The target is a DUF503 domain-containing protein from Saccharospirillaceae.

Target sequence: MTLHIRLIELERYLPDVSNDADLQRAFGPLKRYCREQANRALTLAPFSDTDRGEAALVIIGTDKGQIETEVRALEEWMEANLPGQMLRLEANWL

Starting minibinder sequence: MSEELLEEVKELIDELRGMTIEELEKKIEESIEDPDDDVEHFEKTAEKFKEKIEDLALRIFIAAFIIIQFIKNN

Here is the predicted structure of the unmutated complex.
């Protein structure tokens, strides 16, 4: 059995974020989404005194196609559930 | 991330593939620099996997957390 690991790096425009607490709150739904899924881990970059937030996420699974489908679903989910707008999303196999 | 960091992450992953669950548990303890609510959640969830004897799920969960801690710390 071979495990595949997809690294997702993202940057969001978050005009209403002015401190780390605001940043944590803006990404709150994504943190909860990842905590409900055992095959995922997320970290947020600390607040950088800008109107942008960055995050990194890994998704692990046995089927590359299913992982890619999950990433597409997650991207759409984020547009519906997170504030602001996606500026960049990069995905890489590890 | 930089190309150098990406290569370091890939090397870490190769190392993790060869570890037992006991080695992974020791590795994650070494990987945590600042305990926070994410670490607390990880520990609680990992204990649930141990209680259910879900070894594959536990390996995946520990590995994911080690990788993301490495990225966070670098």
């Amino acid at each position: 059995m071979t495990l595949h690991i997809r690294l997702i790096e993202l940057e969001r425009y978050l005009p209403d974020v002015s401190n780390d607490a605001d940043l944590q709150r803006a990404f709150g739904p994504l943190k909860r989404y990842c905590r409900e899924q055992a095959n995922r881990a997320l970290t947020l970059a600390p607040f950088s005194d800008t109107d942008r937030g960055e995050a990194a996420l890994v998704i692990i699974g046995t089927d590359k196609g299913q992982i890619e489908t999950e990433v597409r679903a997650l991207e759409e989910w984020m547009e519906a559930n997170l504030p602001g707008q996606m500026l960049r999303l990069e995905a890489n196999w590890l | 991330m930089s190309e150098e960091l990406l290569e370091e992450v890939k090397e870490l992953i190769d190392e993790l593939r060869g570890m037992t669950i006991e080695e992974l548990e020791k590795k994650i303890e070494e990987s945590i620099e600042d305990p926070d609510d994410d670490v607390e959640h990880f520990e609680k969830t990992a204990e649930k996997f141990k209680e259910k004897i879900e070894d594959l799920a536990l390996r995946i969960f520990i590995a994911a957390f080690i990788i993301i801690q490495f990225i966070k710390n670098n």

All structures and outcomes here are computed rather than measured, and real binding may differ.

## Position 13

How does a variant with I to A at position 13, in helix 1, compare with the starting design in affinity?

It is predicted to outperform the start by a wide margin, and the edit is carried forward. Binder I13 lies against target I5 and L94, whereas alanine reaches only L94. Meanwhile, binder L6 meets target N92, binder I67 meets target L94, and binder R17 gains a hydrogen bond to the L94 backbone. The smaller side chain probably lets its neighbours settle closer to the target.

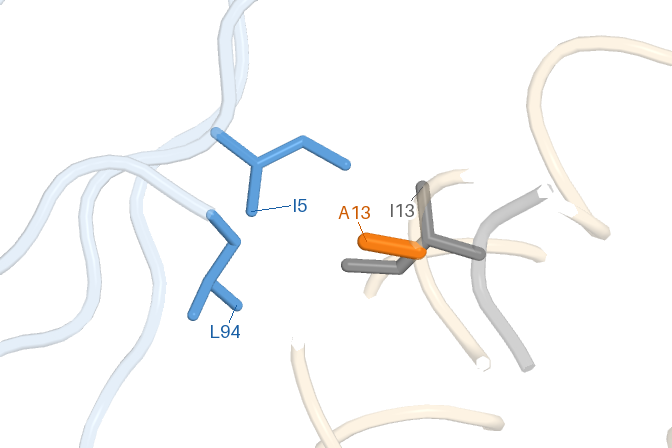
I to A at binder position 13, with the old side chain gray, the new one orange, and target I5 and L94 blue. In every panel, a dashed line is a polar contact in that particular model; some don't hold up in repeat predictions, and the text doesn't count them.

## Position 65

Does F to Y at position 65, in helix 4, make a better or a worse binder?

A worse one is predicted, so the edit is dropped. Either ring only grazes target A41, but binder D37 loses its salt bridge to target R35. The local contacts do not explain how an added hydroxyl causes this.

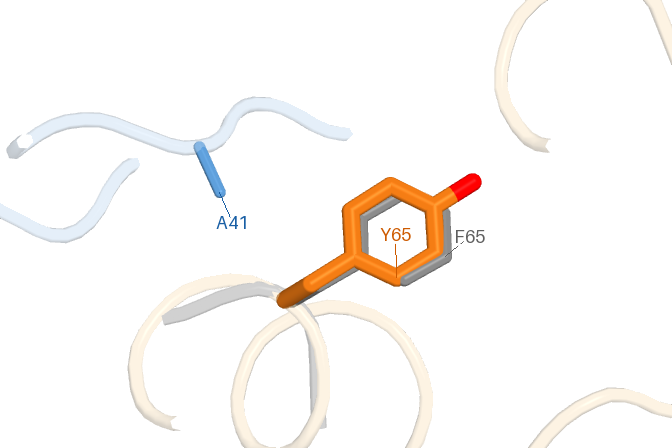
F to Y at binder position 65, beside target A41.

## Positions 6 and 41

What happens to the bound state with L to Q at position 6, in helix 1, and H to E at position 41, in helix 3?

It is predicted to be greatly destabilised, and neither edit is kept. Binder L6 rests against target N92, while glutamine merely brushes target E9. Binder H41 lies along target R35, but glutamate makes no lasting contact, and binder D37 and D38 lose their salt bridges to R35. Another negative charge may upset this acidic cluster, though either edit could be responsible.

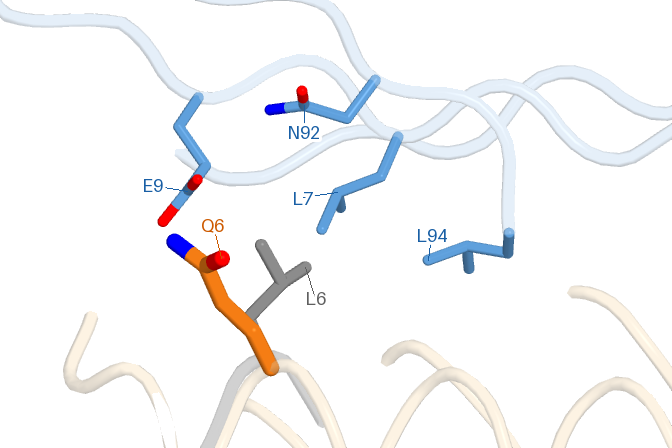
L to Q at binder position 6, with target L7, E9, N92 and L94.

## Positions 17 and 68

Do R to V at position 17, in helix 1, and I to M at position 68, in helix 4, favour binding or disfavour it?

They strongly disfavour it in the prediction and are discarded. Valine touches target L3 but cannot replace arginine's hydrogen bonds to the backbone of target L3 and L94. Binder M68 retains isoleucine's contacts with target A41, L42, T43, A56 and L57 and adds V58. Flexible methionine may fit this strand surface less snugly despite its reach, but the effects of the edits cannot be separated.

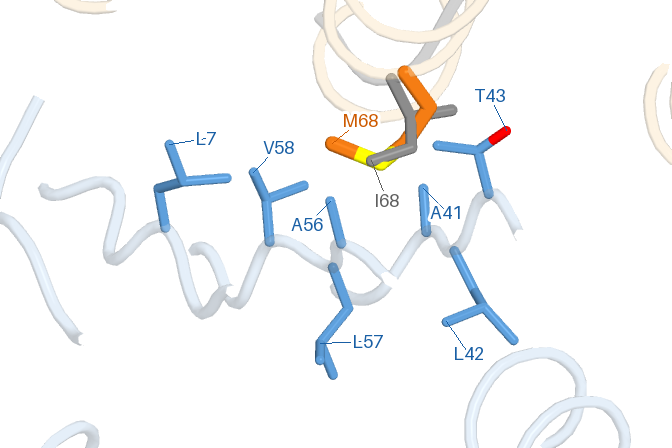
I to M at binder position 68, among target A41, L42, T43, A56, L57 and V58.

## Positions 60 and 61

Is a variant with I to M at position 60 and F to H at position 61, both in helix 4, predicted to bind more strongly?

Yes, stronger binding is predicted, and both edits are carried forward. Binder M60 meets target L3, N39 and I60, as isoleucine does. Binder H61 keeps a ring against target A38 and adds a hydrogen bond to its backbone, while binder I67 gains contact with target V58. A polar ring plausibly suits the accessible backbone of a loop, although methionine may share the credit.

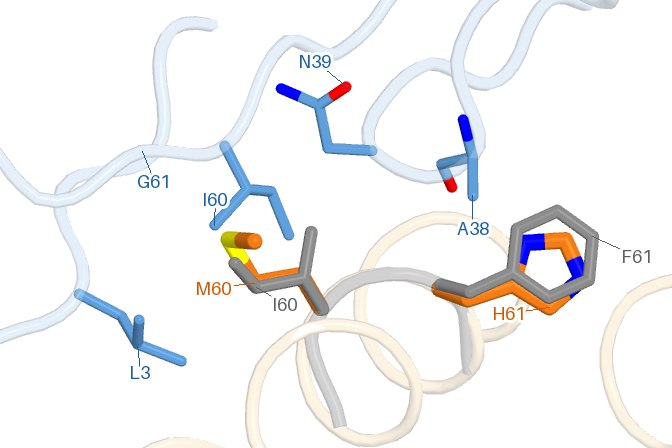
I to M at binder position 60 and F to H at position 61, with target L3, A38, N39, I60 and G61.

## Position 28

Is the variant with I to A at position 28, in helix 2, a better binder than the best design so far?

No, they are predicted to be on par, and isoleucine stays. Neither side chain holds a contact with the target, which may explain the tolerance. Binder I67 loses touch with target V58 at no apparent cost.

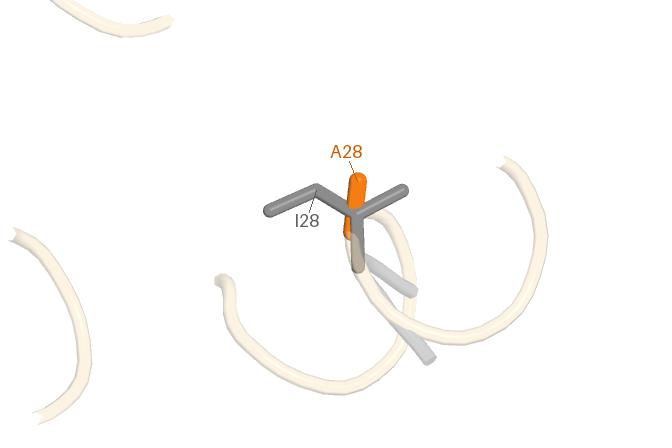
I to A at binder position 28, with no target residue near enough to draw.

## Positions 6 and 65

With L to T at position 6, in helix 1, and F to V at position 65, in helix 4, how does affinity compare with the best design so far?

Predicted affinity falls far short, so both edits are dropped. Threonine gives up leucine's contact with target N92, while valine, like phenylalanine, only skims target A41. The lost contact may matter, and both new residues branch near the backbone, which tends to suit helices poorly. Neither edit can be singled out.

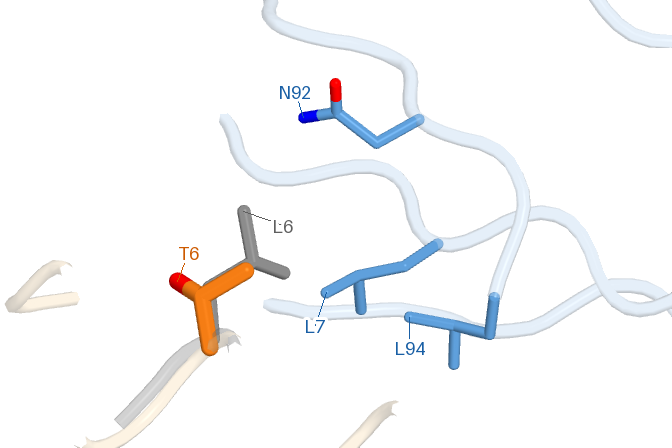
L to T at binder position 6, near target L7, N92 and L94.

## Positions 64 and 71

Do A to I at position 64 and I to W at position 71, both in helix 4, give a better or a worse binder?

They give a much worse one in the prediction and are not kept. Binder A64 touches only target I60, while isoleucine also reaches N39, R40, A41 and V58. Binder position 71 leaves target L7 for E9, T43, A45 and E54 to A56, with a hydrogen bond to E9. Despite further gains elsewhere, binder H61 no longer rests on target A38, and binder I68 loses target A56 and L57. The added bulk seems to disturb an existing fit.

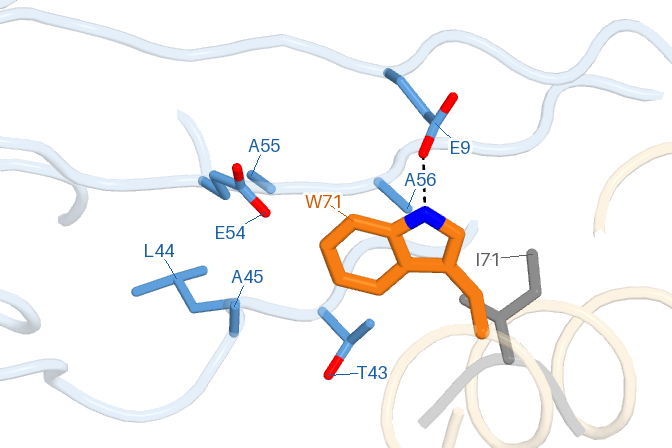
I to W at binder position 71, with target E9, T43, A45 and E54 to A56.

## Positions 13 and 17

How do A to F at position 13 and R to M at position 17, both in helix 1, affect the bound state?

The modelled bound state is destabilised, and the pair is set aside. Phenylalanine extends beyond target L94 to L3, I5 and I60, while methionine touches target L3 without arginine's backbone hydrogen bonds. Binder A64 loses target I60, and binder I67 loses target V58 and L94. The ring may prop helix 4 away, consistent with the benefit of a small residue at position 13, though methionine may contribute too.

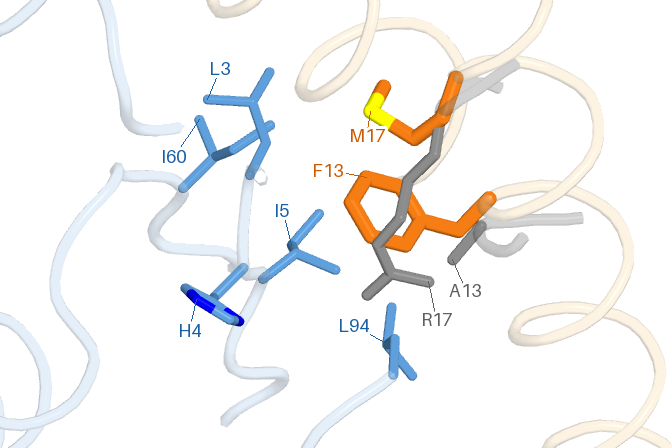
A to F at binder position 13 and R to M at position 17, with target L3, H4, I5, I60 and L94.

## Positions 60 and 67

Is binding favoured or disfavoured by M to A at position 60 and I to F at position 67, both in helix 4?

It is predicted to be heavily disfavoured, so neither edit stays. Alanine retains target N39 and I60 but no longer reaches L3. Phenylalanine meets target I5, V58 and L94, just as isoleucine does, and binder I68 gains V58. A rigid ring may fit this hydrophobic patch awkwardly, but the contacts alone do not account for so large a drop.

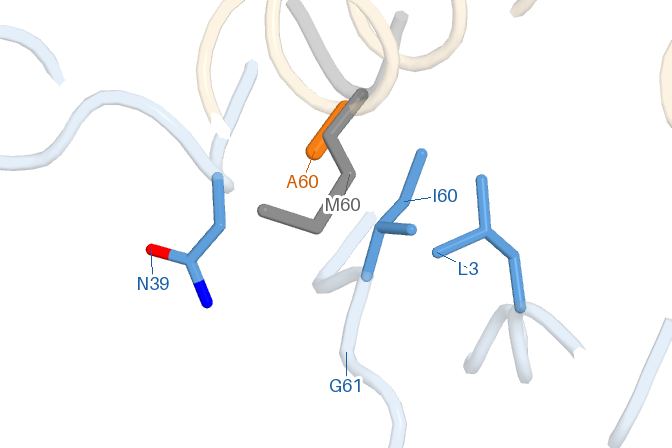
M to A at binder position 60, facing target L3, N39, I60 and G61.

## Positions 17 and 41

Is stronger binding expected from R to I at position 17, in helix 1, together with H to W at position 41, in helix 3?

No, predicted binding is comparable, and the edits are not adopted. Isoleucine trades arginine's backbone hydrogen bonds for hydrophobic contact with target L3 and I5. Tryptophan lies against target R35 as histidine does, and binder D37 and D38 gain salt bridges to target K31. Gains may offset losses here, so those hydrogen bonds appear replaceable in some settings.

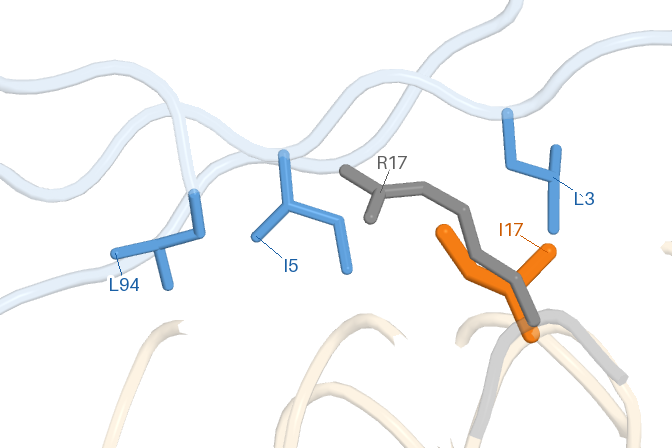
R to I at binder position 17, beside target L3, I5 and L94.

## Positions 49 and 53

Is the variant with F to L at position 49, in helix 3, and I to G at position 53, in a loop, a better binder than the best design so far?

Yes, it is predicted to be the better binder, and both edits are carried forward. The contacts do not explain why: leucine only brushes target A38, where phenylalanine sits against it, and binder position 53 has no lasting target contact either way. Glycine might ease the turn into helix 4, but neither edit is tested alone.

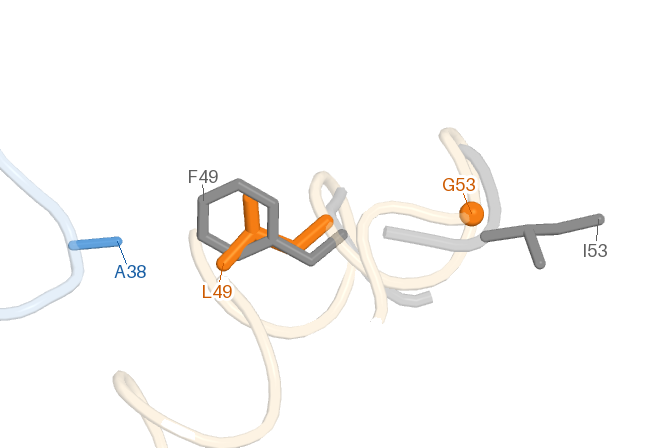
F to L at binder position 49 and I to G at position 53, with target A38.

## Position 17

How does R to F at position 17, in helix 1, compare in affinity with the best design so far?

Its computed affinity is far lower, and arginine stays. Phenylalanine touches target I5 but forfeits the hydrogen bonds to the backbone of target L3 and L94. Binder M1 also loses its contact and backbone hydrogen bond with target E9, and binder L6 leaves target N92. The broad ring appears to shift helix 1, with effects well beyond the edited site.

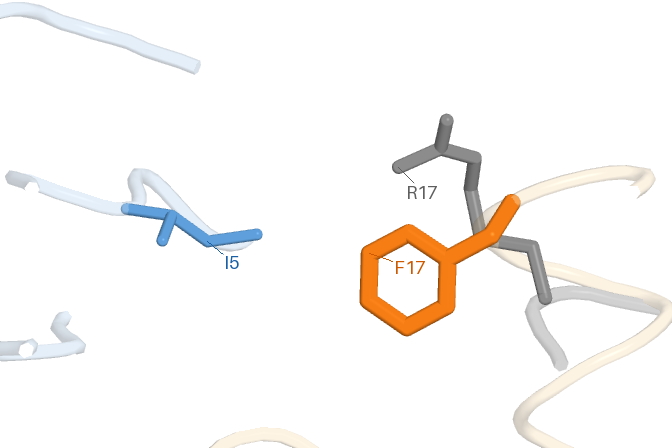
R to F at binder position 17, near target I5, with the old binder laid onto the new pose.

## Positions 56 and 60

Do L to R at position 56 and M to S at position 60, both in helix 4, make the binder better or worse?

Neither: predicted binding stays comparable, and the edits are left out. Arginine takes over leucine's contact with target M1, perhaps through its long carbon chain. Serine keeps target N39 and I60 but loses L3, as alanine does at this position. That tolerance suggests, without proving, that phenylalanine at binder position 67 is the main liability in the earlier pairing.

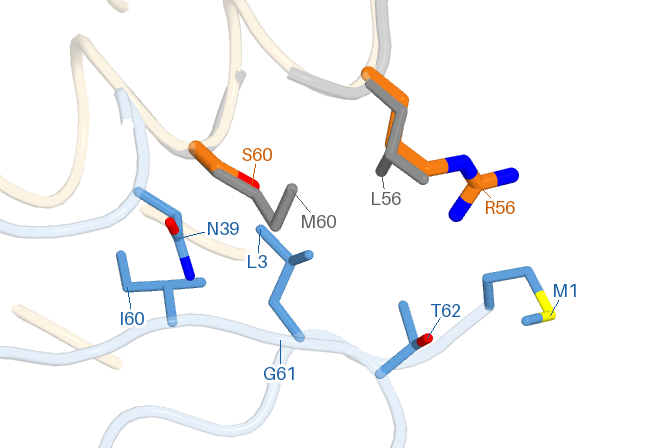
L to R at binder position 56 and M to S at position 60, with target M1, L3, N39 and I60.

## Position 72

What is the impact on the bound state of K to Q at position 72, in helix 4?

Its predicted stability is essentially unaltered, so lysine remains. Both side chains lean on target T43, and glutamine adds a hydrogen bond to it. Such a bond may earn little because it replaces bonds to water.

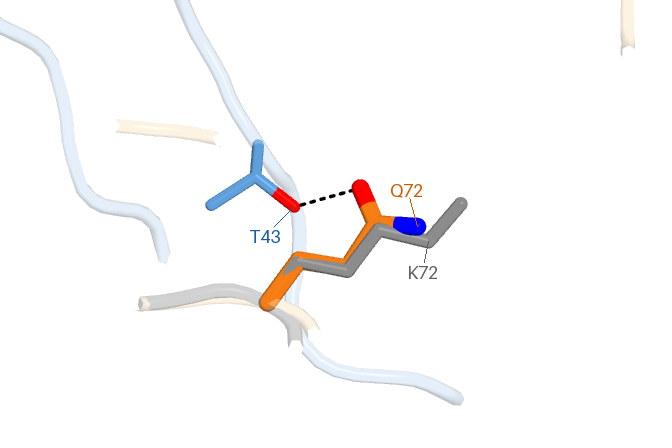
K to Q at binder position 72, next to target T43.

## Position 59

Does R to V at position 59, in helix 4, favour binding or disfavour it?

Neither, according to the prediction, and the edit is not kept. Arginine and valine each make only glancing contact with target L3, so charge and length probably matter little at this edge of the interface.

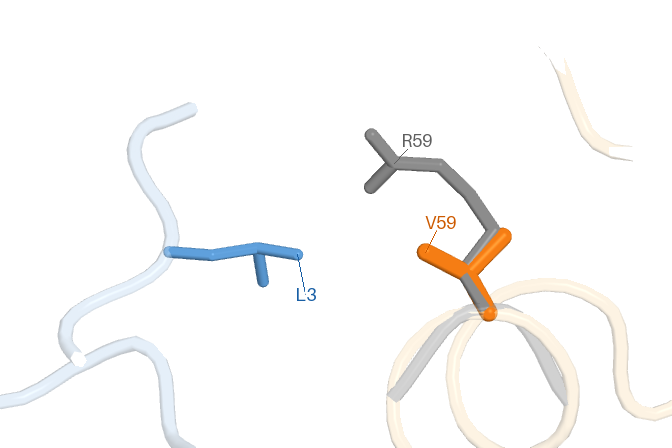
R to V at binder position 59, near target L3.

## Positions 45 and 64

Is a variant with T to K at position 45, in helix 3, and A to W at position 64, in helix 4, predicted to bind more strongly?

No, it is expected to bind far more weakly and is discarded. Lysine rests on target A38, which threonine only grazes. Tryptophan keeps alanine's contact with target I60, spreads over N39, R40 and A41, and hydrogen-bonds to the A38 backbone. However, binder H61 loses its hold on target A38, and binder M60 loses target N39. Crowding at position 64 is again plausible, though lysine may also compete for this loop.

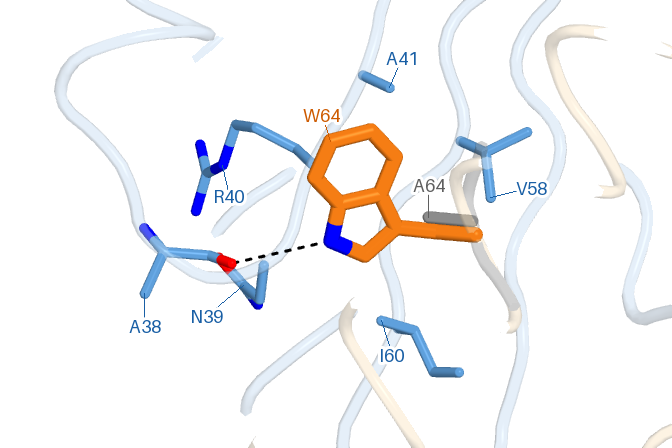
A to W at binder position 64, among target A38 to A41, V58 and I60.

## Positions 37 and 61

Do D to E at position 37, in helix 3, and H to N at position 61, in helix 4, yield a better binder than the best design so far?

No, the two are level in predicted binding, and neither edit is adopted. Glutamate preserves the salt bridge to target R35. Asparagine, like histidine, sits against target A38 and hydrogen-bonds to its backbone. Each replacement seems to supply the same chemistry in a different shape.

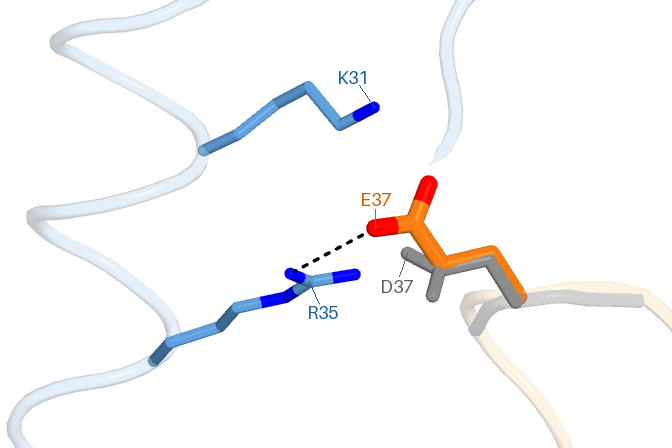
D to E at binder position 37, with target K31 and R35.

## Position 38

How does the affinity of a variant with D to S at position 38, in helix 3, compare with the best design so far?

The predicted affinities match closely, and aspartate stays. Serine gives up the salt bridge to target R35 and scarcely reaches that residue. Binder D37 and H41 still engage it, which may be enough.

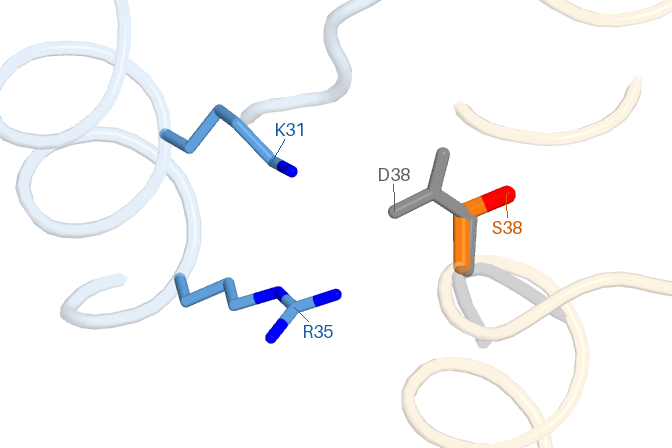
D to S at binder position 38, with target K31 and R35.

## What the predictions favour

The best design overall is predicted to bind far better than the start. It carries I to A at position 13, F to L at position 49, I to G at position 53, I to M at position 60 and F to H at position 61.

Final sequence: MSEELLEEVKELADELRGMTIEELEKKIEESIEDPDDDVEHFEKTAEKLKEKGEDLALRMHIAAFIIIQFIKNN

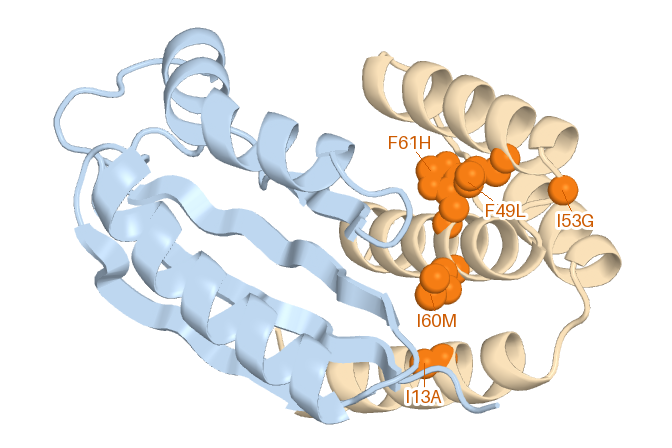
The whole final complex, with the target pale blue, the binder pale orange, and side chains that differ from the start as orange spheres.

The predictions favour a close, largely hydrophobic fit of binder helices 1 and 4 against the target's strands. In helix 1, the clearest preference is for a small residue at position 13, where alanine joins binder V9 and K10 around target L94. Binder L6, against target N92, also seems worth keeping. Arginine at position 17 suits the backbone of target L3 and L94; isoleucine is tolerated alongside tryptophan at position 41, but phenylalanine is strongly disfavoured.

In helix 4, the favoured pattern is alanine at position 64, facing target I60, with isoleucines at positions 67, 68 and 71 covering the neighbouring strand surface. That evidence comes from paired edits, so each individual preference is less certain. Positions 56, 59, 60 and 72 appear more forgiving.

Polar contacts complete the interface. The predictions support a hydrogen-bond donor such as histidine or asparagine at binder position 61 for the backbone of target A38. Target R35 is well served by an acidic residue at binder position 37 and a ring at position 41, while the acid at position 38 appears dispensable.

The changes to avoid are extra bulk at binder positions 13 and 64 and, more tentatively, large rings at 67 and 71, polar residues at 6 and an acid at 41. Several variants touch more of the target yet have weaker predicted binding, so the favoured side chain is generally one that fits while leaving its neighbours' contacts intact.